Client: What surface does this minibinder cover on its target, a phosphoribosyltransferase domain-containing protein from Actinomycetes?

Consultant: A mostly helical patch, with adjoining strand and loop residues, that mixes hydrophobic and polar side chains. None of these binders has been made or assayed, so the structures and binding effects are all predictions.

Client: The target sequence is: MSAPQVALELDWAALHASVGTLAGRIRSDGTPDVVVGVLRGGAIPAVMLAHQLGVRSVRTVEITRTTSDLPHTAKIPPAVRDAAALGPLAGLDVLLVDDVVGSGATADMAEQIVRARGPARVRLAVAVINVDNWNRPDDPLHHFDYVGTTCAGWVRFPWEL

The starting binder, our first baseline, is: SEEEFIAEGFLIAKDMGDVDLDKLEDKVREELKDEFEDDEEFEKVLKNFMEFYKYEQEMLKEQ

Predicted starting complex, target first:
């Protein structure tokens, strides 16, 4: 198996421009009360969106338990940060943000967790959808409320350059 | 990972609010240095985070 070729490279300027476009669309539909970033990389566009939208409250949710693969180093998953960082959502307008979606499984689980907290509204924003990994019958561009761009393959973010 | 570092750095910055870059760098070092065994790798990742954050702040001012 060869490593997948990079289909999209985002430098900081491109990411900032994409986030700005998303912020404009989100603002036109109503500024959210809270922005929730899906850890790991979703926190970065979440904070960037919160800055542009003037939203003070940024929280996070983590879906994966990736630290079990490091037997020599005890990585403390940010469990306290994950559980406490999401906090109460009842009655709030929530914007849930992820950096890249492939199958959508992580985003769906994050949405389920958020909706279980009783928000008045949940909207989903994704910076990049890798359509090669979308294996569902519905259109990924209609599954999420705001999509920055799509690519057919691996995306490299500016922290990976 | 560098992704996790940068994500944590942005979250720290958001919690601090309007922040002097020097104060942000000090806080990030205080919060995150113990997650690295290699001081050289830590300093490289910290430098990258500070450059990325400064760029974003400058772009926000141009709006």
């Amino acid at each position: 198996m060869s490593a997948p070729q990079v289909a999209l490279e985002l430098d900081w300027a491109a990411l900032h421009a994409s986030v700005g476009t998303l912020a404009g669309r989100i603002r036109s539909d109503g500024t959210p009360d809270v922005v929730v970033g899906v850890l790991r990389g979703g926190a970065i566009p979440a904070v960037m969106l919160a800055h542009q939208l003037g939203v003070r409250s940024v929280r996070t949710v983590e879906i994966t338990r990736t630290t079990s693969d490091l037997p020599h180093t005890a990585k403390i998953p940010p469990a306290v940060r994950d559980a406490a960082a999401l906090g109460p959502l009842a009655g709030l307008d929530v914007l849930l943000v992820d950096d890249v979606v492939g199958s959508g499984a992580t985003a769906d689980m994050a949405e389920q967790i958020v909706r279980a907290r009783g928000p008045a509204r949940v909207r989903l924003a994704v910076a990049v959808i890798n359509v090669d990994n979308w294996n569902r019958p519905d259109d990924p561009l209609h599954h999420f409320d705001y999509v920055g761009t799509t690519c057919a393959g691996w995306v490299r973010f500016p922290w990976e350059l | 990972s560098e992704e996790e570092f940068i994500a944590e750095g942005f979250l720290i910055a958001k919690d601090m609010g309007d922040v002097d870059l020097d104060k942000l760098e000090d806080k990030v070092r205080e919060e995150l240095k113990d997650e690295f065994e290699d001081d050289e790798e830590f300093e490289k990742v910290l430098k990258n985070f500070m450059e990325f954050y400064k760029y974003e702040q400058e772009m926000l001012k141009e709006q």

The first round is F52L+Q63N. Binder F52, in helix 3, rests against target W12, P158 and W159, while the terminal Q63 hydrogen-bonds to target H16 and Q52. Does the variant outperform the baseline?

Consultant: No, it is predicted to underperform badly, with no reliable bound arrangement. Shorter side chains may lose both packing and polar reach, but the two effects cannot be separated.

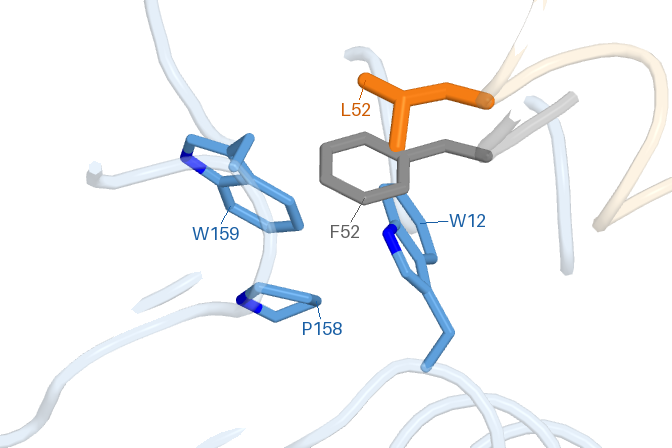
F52L beside target W12, P158 and W159, with the old side chain gray, the new one orange and target residues blue. Each close-up shows one of several predicted models, with close polar atoms joined by dashes; the discussion ignores those that don't recur across predictions.

Client: Binder L60, in helix 3, touches target H16, H51 and Q52. Does L60A improve or spoil binding?

Consultant: It is expected to spoil it severely. No trustworthy complex emerges, perhaps because alanine's methyl group cannot fill the space leucine occupies.

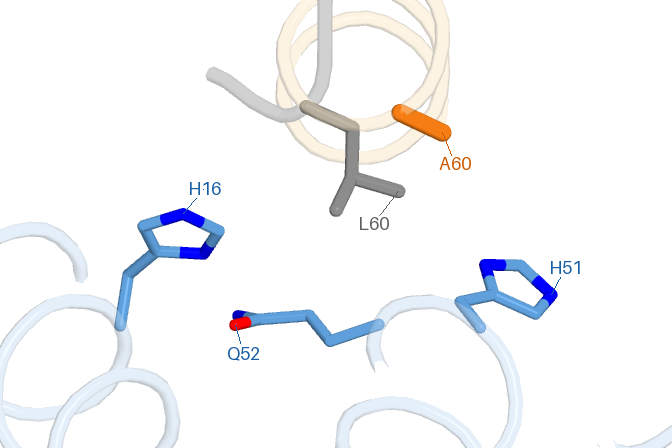
L60A near target H16, H51 and Q52.

Client: In helix 1, binder K14 lies against target V47, H51, R56 and V58 and hydrogen-bonds to the V55 backbone. Does K14F bind more tightly or more loosely?

Consultant: More tightly, by prediction, and it becomes the baseline. The ring gives up the hydrogen bond but keeps the other contacts and adds target A50 and S57. A broad, uncharged side chain seems to fit this site better.

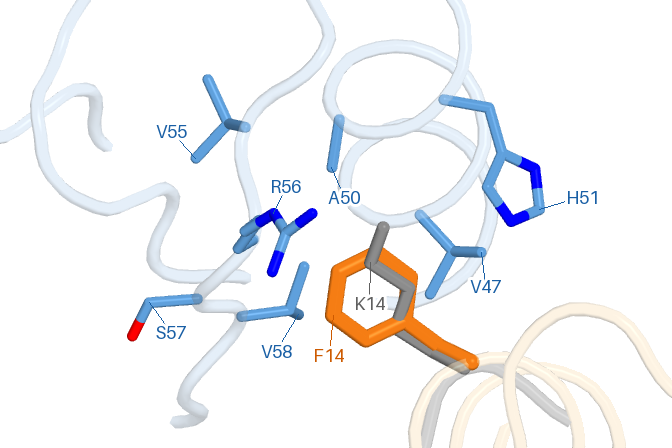
K14F among target V47, A50, H51 and V55 through V58.

Client: Binder L60 now touches target H51 and Q52. Does L60H outperform the baseline?

Consultant: No, it is predicted to underperform. Histidine retains only target H51. Together with the alanine result, this suggests that leucine's nonpolar bulk and shape matter.

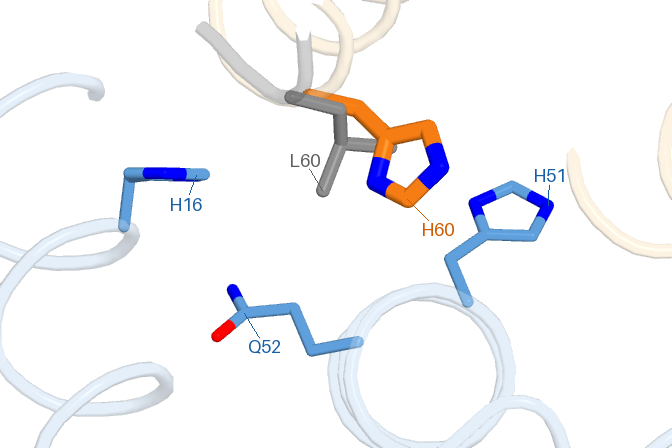
L60H near target H16, H51 and Q52.

Client: Binder F14 contacts target V47, A50, H51 and R56 through V58. Does F14M improve or spoil binding?

Consultant: It greatly spoils predicted binding and leaves the binder's placement uncertain. Methionine is hydrophobic too, so the ring's flat, rigid shape probably contributes.

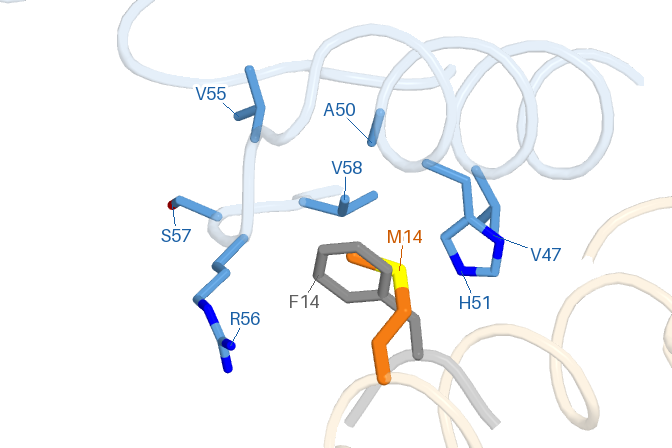
F14M among target V47, A50, H51 and V55 through V58.

Client: In helix 3, binder N48 has no lasting target contact, and M59 leans on target H16. Is N48R+M59Q tighter or looser?

Consultant: Tighter, as modelled, and both substitutions carry forward. Binder R48 hydrogen-bonds to the target's P158 backbone, and Q59 keeps the contact with target H16. Binder E56 gains a hydrogen bond to target W12 and packing against H16, while binder F10 loses target I44. Arginine's reach may help, but neither substitution can be credited alone.

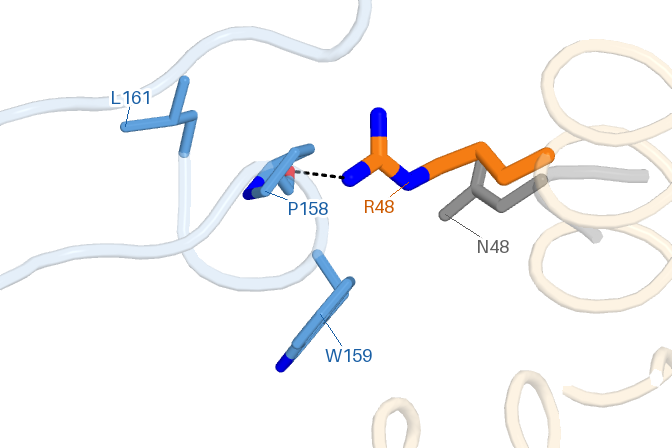
N48R beside target P158, W159 and L161.

Client: Binder E56, in helix 3, hydrogen-bonds to target W12 and H16 and packs against H16 and M48. Does E56A outperform the baseline?

Consultant: No, its predicted binding falls far short, with no dependable docking. Alanine can form neither side-chain hydrogen bond, which likely contributes.

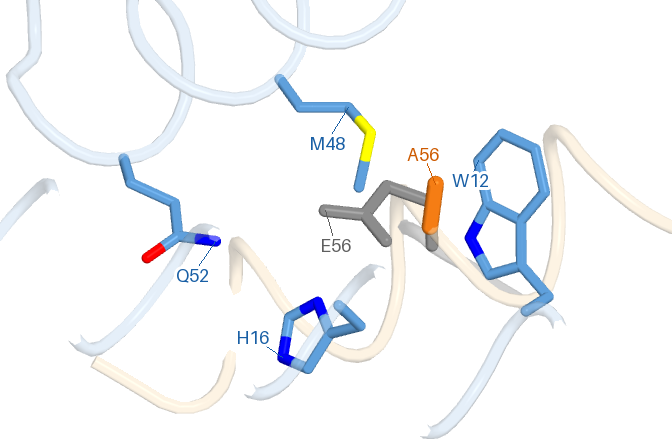
E56A laid onto the earlier design's pose, near target W12, H16, M48 and Q52.

Client: Binder F52 still sits against target W12, P158 and W159. Does F52I help or harm binding?

Consultant: It is expected to harm it. Isoleucine reaches only target W12, although binder helix 1 gains contacts with target G41, I44 and W159. Spanning this site seems to take the larger ring.

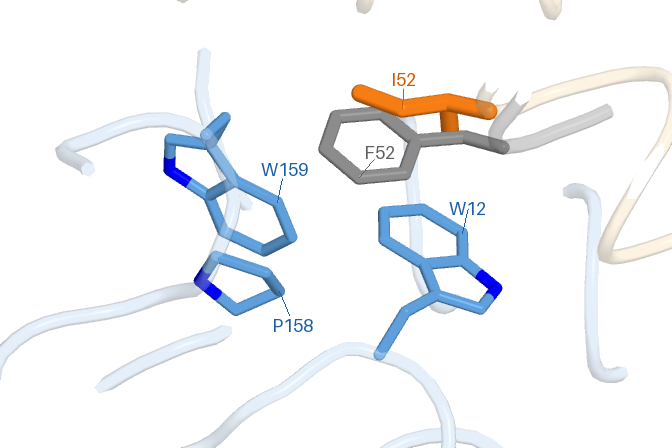
F52I beside target W12, P158 and W159.

Client: E56M replaces the glutamate that meets target W12, H16 and M48. Tighter or looser?

Consultant: Looser, by prediction. Methionine touches target M48 and H51, and helix 1 makes the same gains as with F52I. That packing apparently cannot repay the lost hydrogen bonds.

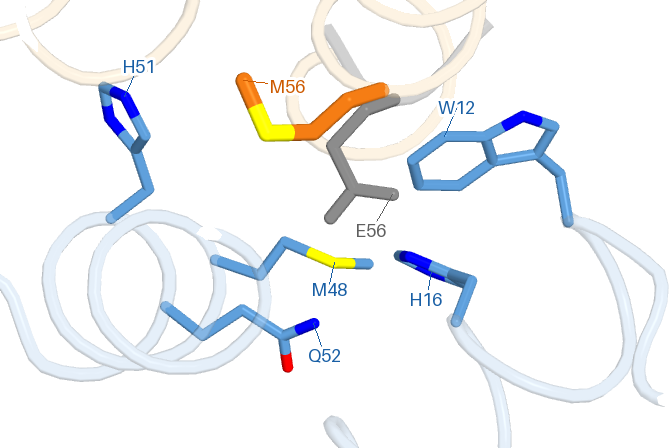
E56M near target W12, H16, M48 and H51.

Client: Binder E3, early in helix 1, touches target G41 and W159 and sits near the negatively charged D99. Does E3T outperform the baseline?

Consultant: Yes, it is predicted to outperform, and it joins the baseline. Binder T3 keeps target W159, which binder I6 now touches too. Removing the negative charge plausibly relieves repulsion from target D99.

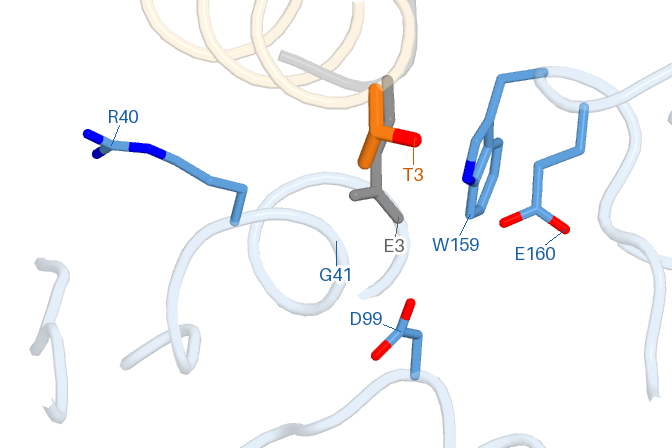
E3T near target G41, D99 and W159.

Client: F14E+F52V replaces the ring on target V47, A50, H51 and R56 through V58, and the ring on target W12, P158 and W159. Does it improve or spoil binding?

Consultant: It spoils computed binding severely. Binder E14 hydrogen-bonds to target H51 but packs only against V58, and binder V52 keeps just target W12. Both sites lose coverage, so either substitution could be responsible.

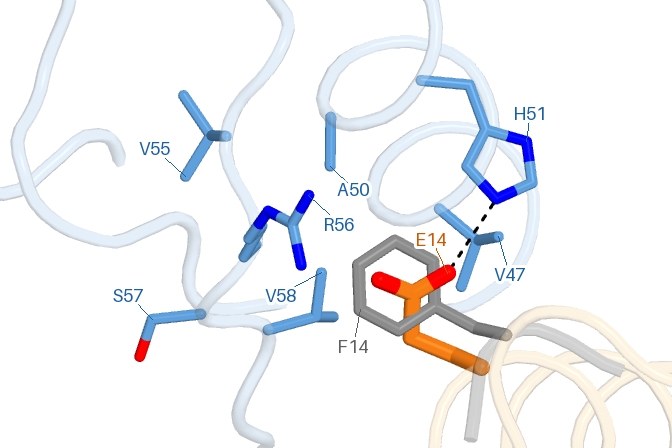
F14E among target V47, A50, H51 and V55 through V58.

Client: Binder F10, in helix 1, touches target W12 and V47, and binder R48 bonds to the target's P158 backbone. Does F10L+R48V bind more tightly or more loosely?

Consultant: Far more loosely, as modelled. Binder L10 meets target I44 and V47 but misses W12, while binder V48 trades the backbone bond for contact with target W159. Binder E56 also loses its bond to target W12. These losses seem to outweigh new contacts elsewhere, though each substitution's share is unknown.

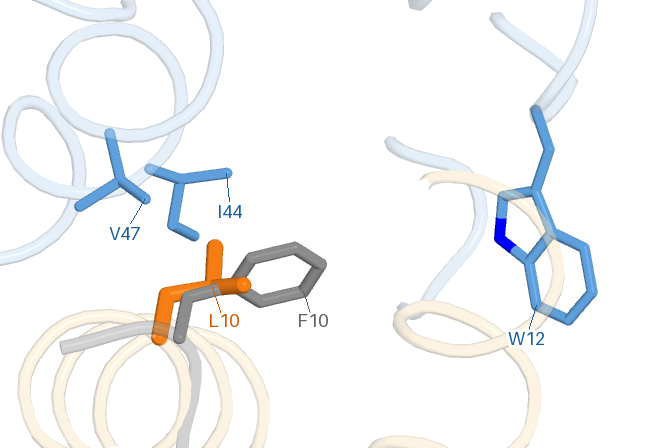
F10L beside target W12, I44 and V47.

Client: Binder E4, in helix 1, packs against target R40 and forms a salt bridge with it. Does E4V outperform the baseline?

Consultant: No, they are predicted to perform alike, so E4 stays. Valine still touches target R40, suggesting the salt bridge adds little.

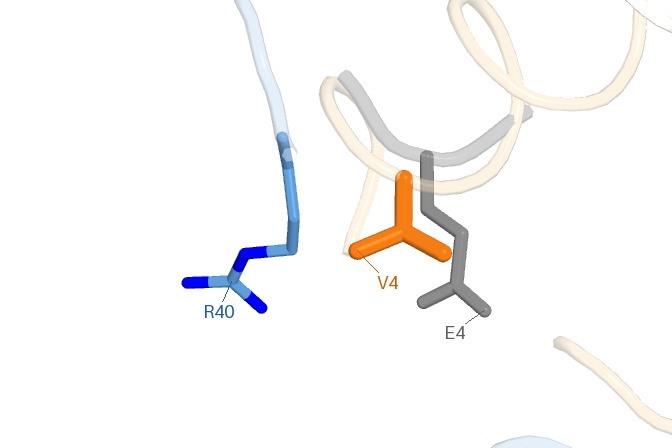
E4V beside target R40.

Client: E56Y puts a ring where glutamate bonds to target W12 and H16 and touches M48. Does it improve or spoil binding?

Consultant: It is expected to spoil it badly. Tyrosine contacts target M48 and H51 and hydrogen-bonds to H51, but the original bonds disappear. Binder Y55 and L60 also lose target A13 and Q52, respectively. The particular bonding partners probably matter, and the ring may disturb its neighbours.

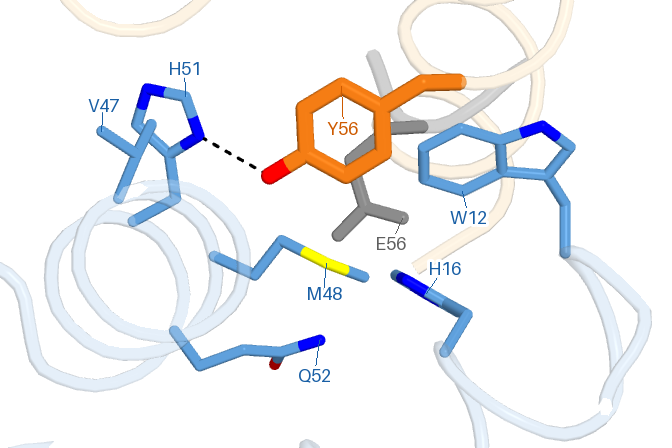
E56Y near target W12, H16, M48 and H51.

Client: Binder L11, in helix 1, rests on target A43 and T60, and binder Q59 on target H16. Is L11F+Q59F tighter or looser?

Consultant: Much looser, by prediction, with no convincing bound structure. Either ring might crowd its site, but there are no reliable contacts to explain the result.

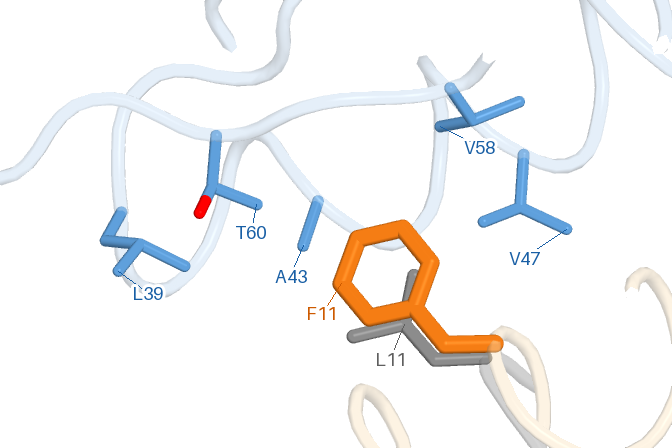
L11F near target L39, A43, V47, V58 and T60.

Client: F14K+R48N restores two starting residues, replacing the ring on target V47, A50, H51 and R56 through V58, and the arginine bonded to target P158. Does it outperform the baseline?

Consultant: No, it is predicted to underperform by a wide margin. Binder K14 regains the backbone bond to target V55 but misses A50 and S57. Binder N48 has no stable partner, and E56 loses its bond to target W12 and its packing on H16. This fits the earlier gains without isolating either substitution.

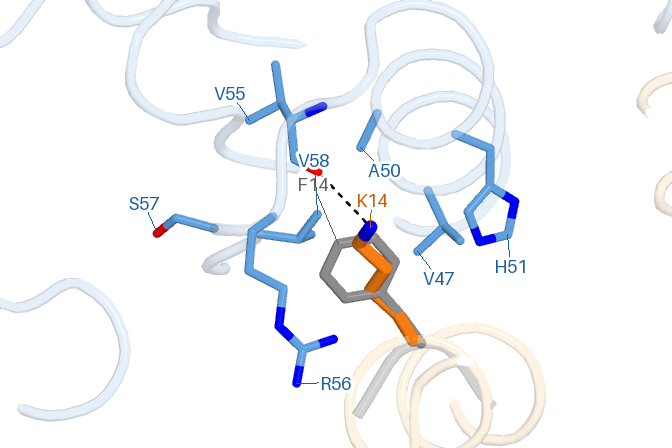
F14K among target V47, A50, H51 and V55 through V58.

Client: Which design comes out best overall?

Consultant: The one carrying E3T+K14F+N48R+M59Q. It is predicted to bind far better than the start, with a confidently modelled interface. Its sequence is: SETEFIAEGFLIAFDMGDVDLDKLEDKVREELKDEFEDDEEFEKVLKRFMEFYKYEQEQLKEQ

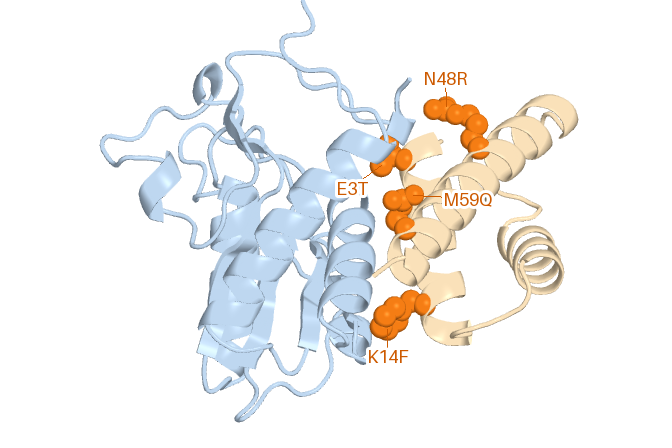
The final complex, with the target pale blue, the binder pale orange and side chains that differ from the start as orange spheres.

Client: What does this target want from a binder?

Consultant: The predictions favor an interface carried by helices 1 and 3, with phenylalanine at binder positions 14 and 52. The first covers the patch around target V47 and H51, and the second spans target W12, P158 and W159. They also favor glutamate at binder position 56, bonding to target W12 and H16, and leucine at 60, against target H51 and Q52.

Neutral threonine suits binder position 3, near target D99, while position 4 accepts glutamate or valine. Binder R48 and Q59 are favored as a pair, and the case for keeping F10 and L11 rests only on combined substitutions. The predictions argue against giving up the rings at binder positions 14 and 52, putting a small or polar residue at 60, placing negative charge at 3, or trading the glutamate at 56 for a nonpolar or aromatic side chain.